The target is the NIF system FeS cluster assembly NifU N-terminal domain-containing protein from Candidatus Paceibacterota.

Target sequence: MDDLYHEELLEAARNPHNKGQLPDADLSSPPATNSCGDSCHIFLKLSDDKRSISTLSWEGTGCVISTASLSLLSDHIRGKKVIEVLAWDEQTLLGWLGIESFSTARKKCLLLGLNTVQKLLAKT

Starting nanobody, numbered sequentially along the chain: QVQLVESGGGLVQAGGSLRLSCAASGATFSRLVMTWFRQAPGKEREFVAAVTPGNGFTTYLPSVKGRFTISRDNAKNTVYLQMSSLKPEDTAVYYCGGLRVSPDPSEPPIEYWGQGTQVTVSS

The two are predicted to dock like this:
């Protein structure tokens, strides 16, 4: 209850960034889901040399946590090296939110977007 | 401090196989993205392969995909590069690398590098 009402998390969920399809994406995921009932569909545009991410756009439905996570991920990933993004983990996302830890169930909501992006990047 | 030591390089005929190993010492191997890079004489260092720490996702340089396999053994703090169907253009010094998130998320990732091991593929 208390961590779901953290103001940065609520604001990111209320005003999600970069939500929408990306028609000229270099990579797109099939819709991904988790056992929490969240879903997402990720669109990536890469740099010309394919070693950095230019833009992440996303669609999906889900809880406050998954929505906030996708919104923050889409902002933080811009301009980052692919191998750096592959190093990101749960603690990276929690740091952006200012939260020390989540329950196991809430971790699934937190990580859906990141895991989807990393799976897409690993196929390149 | 993390130290990386490569082994397994050598001379092999075209079409042959080699397995490179990279032993890591120090803390936090299980949190590193483990990588292989290579550098041929007069060329810039080139990415070869990476494997992520948690979910074990792999990615490869296109020219080696299907011929090389990266794997990790967290119990032994070791990453491997199994190289098959080797070609003369694979001749290079192969470097093991490790990458982790900085404790300060505004800083770039922390990089670790080995000394390299020579691979020579003869025709």
């Amino acid at each position: 209850m208390d961590d779901l009402y953290h103001e940065e998390l609520l604001e990111a969920a209320r005003n999600p960034h970069n939500k929408g399809q990306l028609p000229d994406a270099d990579l797109s995921s099939p819709p991904a889901t988790n056992s929490c009932g969240d879903s997402c569909h990720i669109f990536l545009k890469l740099s010309d040399d394919k070693r950095s991410i230019s833009t992440l756009s996303w669609e999906g439905t889900g809880c406050v946590i998954s929505t906030a996570s996708l919104s923050l991920l889409s902002d933080h990933i811009r301009g980052k090296k692919v191998i750096e993004v592959l190093a990101w983990d749960e603690q990276t996302l929690l740091g952006w939110l200012g939260i020390e830890s989540f329950s196991t169930a809430r971790k699934k909501c937190l990580l859906l977007g990141l895991n989807t992006v990393q799976k897409l990047l690993a196929k390149t | 401090q993390v130290q990386l030591v490569e082994s397994g390089g050598g001379l092999v005929q075209a079409g042959g196989s080699l397995r490179l190993s990279c032993a890591a010492s120090g803390a936090t191997f299980s949190r590193l993205v483990m990588t292989w890079f290579r550098q041929a004489p007069g060329k810039e260092r080139e990415f070869v392969a990476a494997v992520t720490p948690g979910n074990g996702f792999t990615t490869y340089l296109p020219s080696v995909k299907g011929r090389f396999t990266i794997s990790r053994d967290n119990a032994k703090n070791t990453v491997y590069l199994q190289m098959s169907s080797l070609k003369p253009e694979d001749t290079a010094v192969y470097y093991c690398g490790g990458l982790r998130v900085s404790p300060d998320p505004s800083e770039p990732p922390i990089e670790y590098w080995g000394q390299g091991t020579q691979v020579t593929v003869s025709s």

All structures and binding outcomes described here are computed predictions, and none has been tested by experiment.

The first step, F57P in the nanobody's CDR2, scores below the starting design. F57 lies against Q118, K119 and A122 on a target helix, where its ring can cover the alanine methyl and the aliphatic parts of the two longer side chains. With proline here, the complex cannot be modelled with confidence. Proline offers much less surface and also restricts the backbone, and either could account for the decline. The starting design remains the running best.

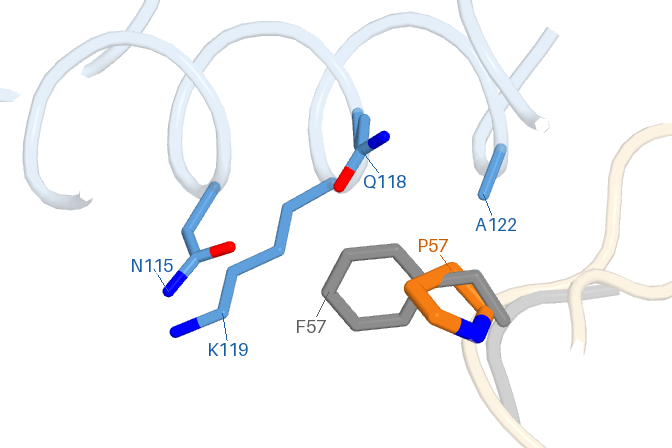
F57P beside target residues N115, Q118, K119 and A122, with the old side chain in gray, the new one in orange and the target's residues in blue. These views use one predicted model apiece and draw its polar contacts as dashes; the discussion ignores those that don't recur across predictions.

At the same position, F57V is predicted to bind more weakly than the running best. Valine keeps a hydrophobic side chain and an ordinary backbone, yet it too leaves the binder's placement uncertain. Since both replacements are smaller and non-aromatic, the likeliest reading is that the patch formed by target Q118, K119 and A122 needs the reach and flat face of the ring. F57 is kept.

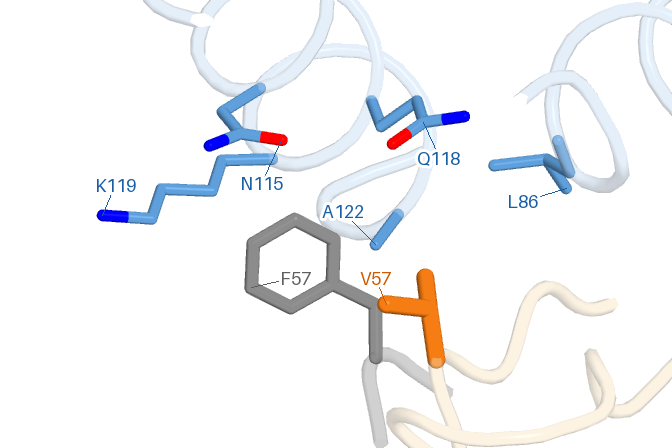
F57V with target residues L86, N115, Q118, K119 and A122.

Moving to CDR3, P109D is predicted to diminish binding. The original proline rests against target E84, and the aspartate variant yields no reliable arrangement of the two chains. The substitution puts a negative charge near an acidic residue, but it also removes a ring that stiffens the loop and supplies a compact nonpolar contact. This result alone cannot separate those effects, and the substitution is dropped.

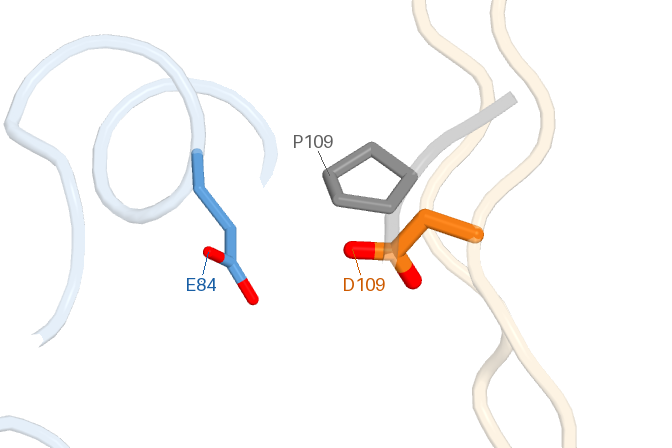
P109D next to target E84.

The next step, P109E, scores below the running best as well. Glutamate is longer than aspartate and has more freedom to turn its charge toward solvent, but the contact between P109 and target E84 again gives way to an uncertain model. Extra length does not appear to make up for losing the proline, so the starting sequence still stands.

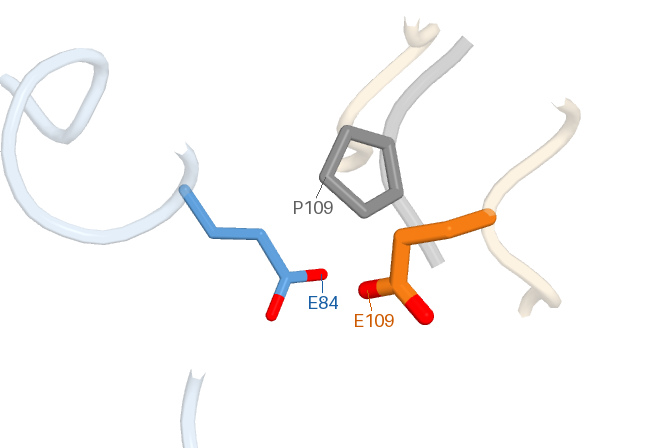
P109E alongside target E84.

One residue earlier in CDR3, P108K is predicted to boost binding. Neither the proline nor the lysine makes a persistent contact with the target, so the contacts do not explain the gain. A lysine could suit the exposed face of a loop that also carries several acidic residues, or relieve a backbone constraint, but both ideas are conjecture. P108K is carried forward into the new running best.

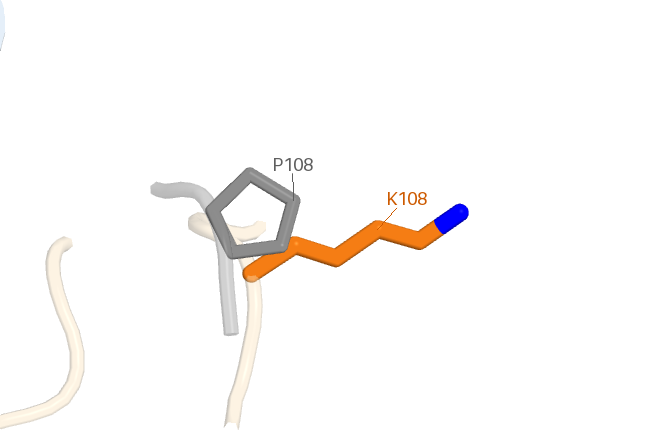
P108K, with no target residue near enough to be drawn.

With V101F, also in CDR3, the design scores far below the running best. V101 fits against target E84, A87 and W88, where a helix ends and a loop begins. A phenylalanine might seem a natural partner for the tryptophan, but no dependable binding mode is found for this variant. The valine probably fills the available space already, leaving a rigid ring nowhere to go without pushing the loop away. The substitution is discarded.

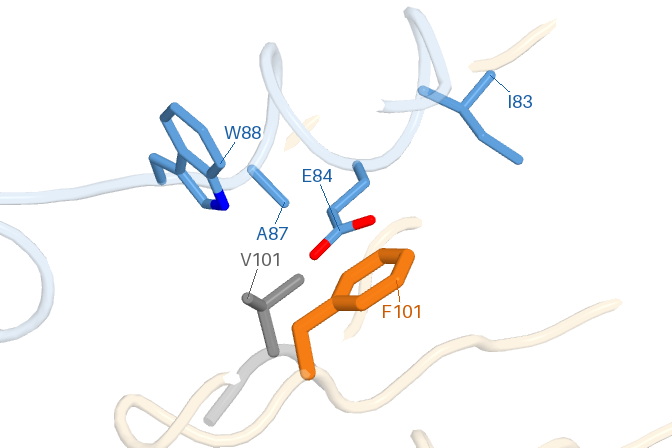
V101F among target residues I83, E84, A87 and W88.

V101Y is likewise predicted to bind much more weakly. Tyrosine adds a hydroxyl that could in principle form a hydrogen bond, yet the fit of valine against target E84, A87 and W88 is again replaced by an unreliable model. The two aromatic residues differ in polarity and fare alike, which points to their shared bulk as the problem. V101 stays.

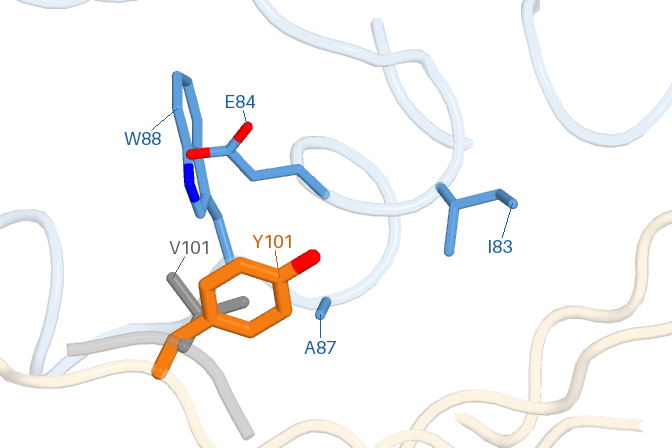
V101Y with target residues I83, E84, A87 and W88.

Back in CDR2, T52R is predicted to diminish binding sharply. The short threonine touches target L86, whereas the arginine variant cannot be placed on the target with any certainty. A long, charged side chain is plausibly hard to accommodate where the binder comes close to a leucine, since it needs both room and access to water or a polar partner. The running best is unchanged.

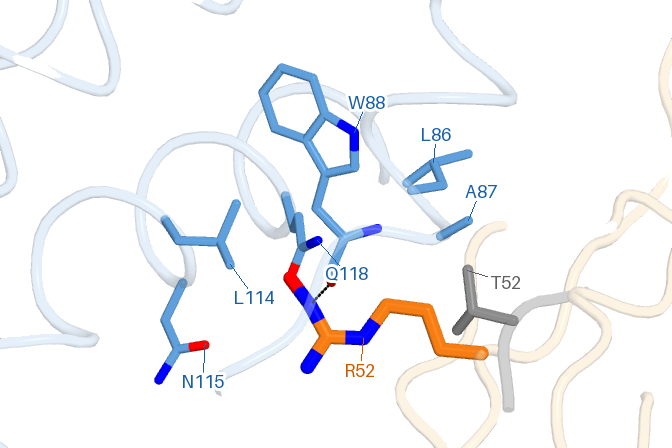
T52R near target residues L86, A87, W88, L114, N115 and Q118.

The following step, T52P, scores about level with the running best. Proline maintains the contact that threonine makes with target L86. This suggests that the threonine hydroxyl is dispensable and that the position mainly needs a compact side chain, which also fits the arginine result. With no clear advantage to proline, T52 is retained.

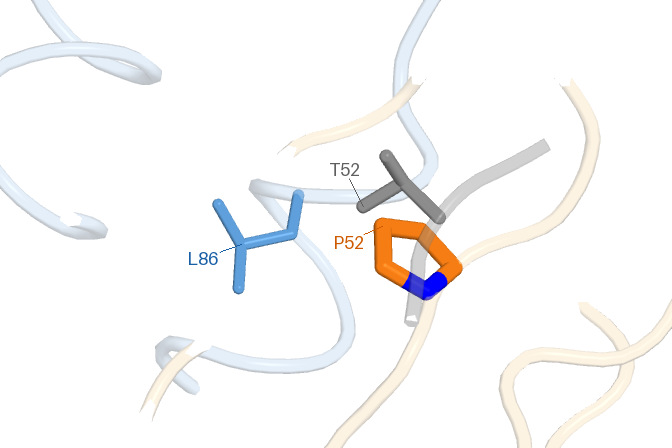
T52P against target L86.

In CDR1, V33A scores above the running best. Alanine still touches target A87, as valine does, and new contacts appear around it. Binder T35 meets target I83, binder P53 meets A87, and binder N55 forms a hydrogen bond to N115, while a contact between framework F47 and target R51 disappears. Trimming the side chain seems to let the nanobody settle more closely onto the helix bearing I83 and A87, so that a smaller residue gives a better overall fit. V33A joins P108K in the running best.

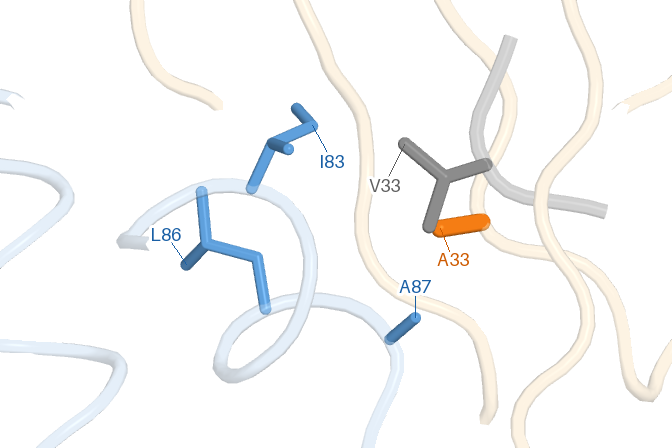
V33A facing target residues I83, L86 and A87.

The CDR3 substitution P103G is predicted to weaken binding. In the running best, P103 sits against target G95, whose lack of a side chain lets a ring approach the helix closely. A glycine in the binder only grazes Q91, T92, G95 and W96, and binder V101 also loses its contact with A87. Removing the ring probably costs both local packing and the loop rigidity that holds V101 in place. The proline is kept.

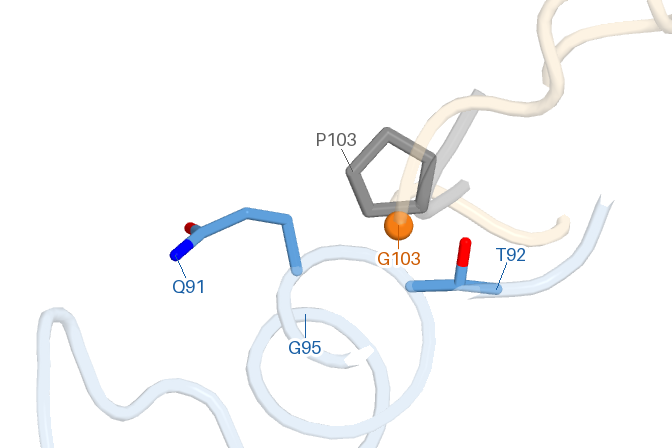
P103G near target residues Q91, T92 and G95.

L99D, near the start of CDR3, scores far below the running best. L99 lies across target I83, E84 and A87, giving the isoleucine and alanine a hydrophobic partner. With aspartate, the prediction no longer settles on a trustworthy complex. The likely cost is twofold, as nonpolar packing is lost and a carboxylate is introduced at a sheltered site beside the acidic E84. The substitution is not adopted.

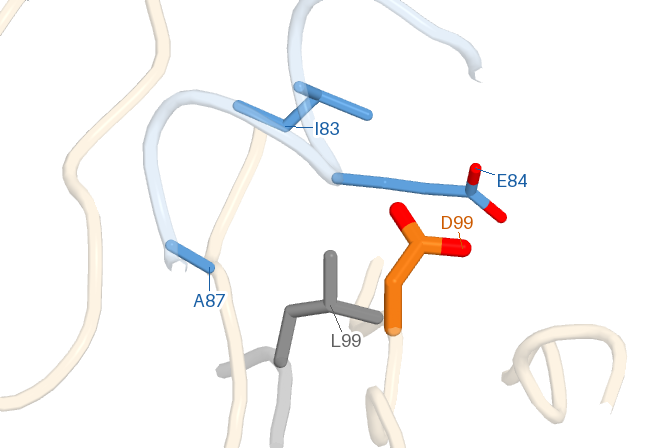
L99D with target residues I83, E84 and A87.

At CDR3 position 109, the substitution P109R is predicted to bind far more weakly than the running best. Arginine could in principle pair with target E84, which the proline touches, but the variant has no well-defined pose. Both negative and positive replacements have now lowered the score, albeit in different sequence backgrounds, so repulsion from E84 cannot be the whole explanation. Loss of the proline's compact shape or backbone constraint fits all three results, and P109 remains.

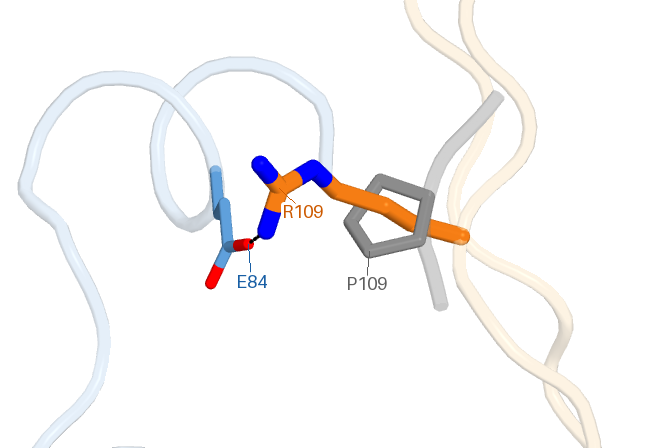
P109R beside target E84.

Elsewhere in CDR3, R100Y is predicted to boost binding substantially. Neither arginine nor tyrosine holds a lasting contact with the target, and the differences appear further along the loop, where binder P103 gains a contact with target Q91 and binder P105 loses one with target H76. Position 100 lies between L99 and V101, both of which touch the target, so the tyrosine may act by supporting a favorable loop conformation. The modest change in contacts does not by itself account for so large a gain. R100Y is added to V33A and P108K in the running best.

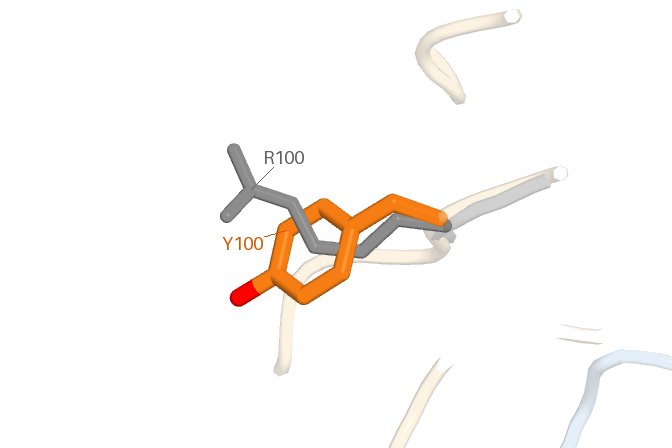
R100Y, with no target residue within drawing range.

In CDR2, P53M scores well below the running best, by a large margin. P53 rests on target A87, whereas methionine finds no stable partner and the surrounding interface rearranges. Binder A33 shifts from A87 to I83, T52 picks up A87, and F47 regains its contact with target R51. Meanwhile, binder R31 loses its contact with Q91, and N55 loses its hydrogen bond to N115. A long, flexible side chain apparently cannot reproduce the close fit of proline against alanine, and the substitution is dropped.

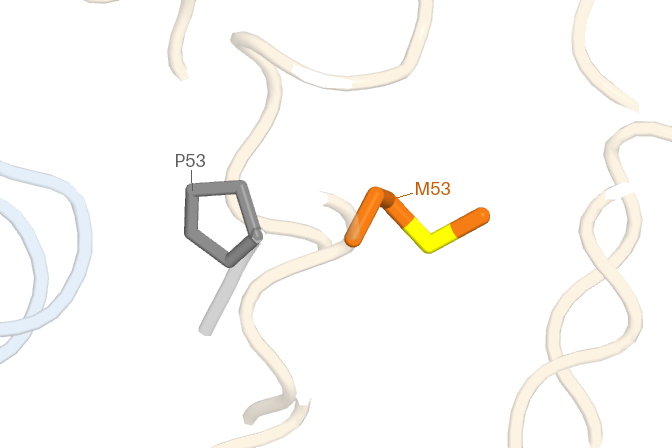
P53M, with the old binder laid onto the new pose and no target residue close enough to be drawn.

P53K is predicted to diminish binding greatly. The lysine leaves the proline's contact with target A87 behind and reaches D89, forming a salt bridge. However, binder R31 loses its own salt bridge to D89, so one ion pair merely replaces another. Binder T35 also separates from I83, and the hydrogen bond from N55 to Q118 is lost. As with methionine, exchanging the compact proline for a long side chain seems to disturb contacts well beyond the substituted position. P53 is retained.

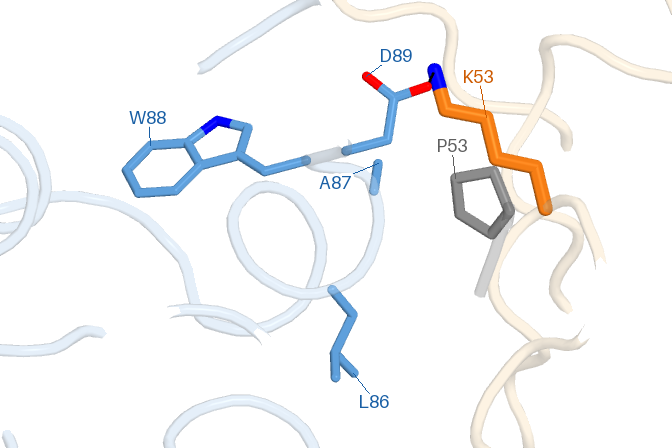
P53K with target residues L86, A87, W88 and D89.

The best design overall carries V33A, R100Y and P108K. It scores far above the starting nanobody, and its interface is predicted with confidence.

Final sequence: QVQLVESGGGLVQAGGSLRLSCAASGATFSRLAMTWFRQAPGKEREFVAAVTPGNGFTTYLPSVKGRFTISRDNAKNTVYLQMSSLKPEDTAVYYCGGLYVSPDPSEKPIEYWGQGTQVTVSS

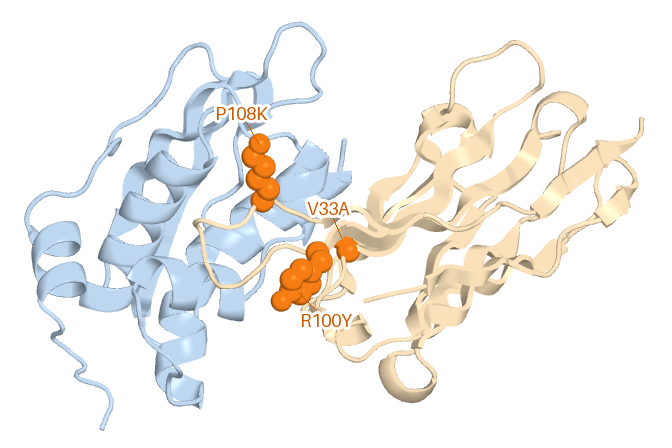
The whole final complex, with the target in pale blue, the binder in pale orange and the side chains that differ from the start as orange spheres.

The predictions favor a binder that fits closely around target I83, E84, L86, A87 and W88 with small or aliphatic side chains. On the binder, this means alanine at 33 and proline at 53 against A87, T35 against I83, a compact threonine or proline at 52 against L86, leucine at 99, and valine at 101. On the neighboring target helix, they favor the aromatic F57 across N115, Q118 and K119, with modelled hydrogen bonds from binder N55 to N115 and Q118 and from binder T59 to the backbone of A122. Binder R31 supplies a salt bridge to D89, while CDR3 prolines 103, 105 and 109 meet Q91, W96 and E84, respectively. The roles of R31, T35, N55, T59 and P105 rest on modelled contacts alone, since none is substituted. Away from direct contact, tyrosine at 100 and lysine at 108 are preferred, possibly through their effect on the CDR3 loop.

The predictions disfavor aromatic bulk at binder position 101, long side chains at 52 and 53, small replacements for F57, glycine at 103, an acidic residue at 99, and either charge at 109. On this surface, preserving a snug fit is expected to serve binding better than adding charges to pair with target E84 or D89.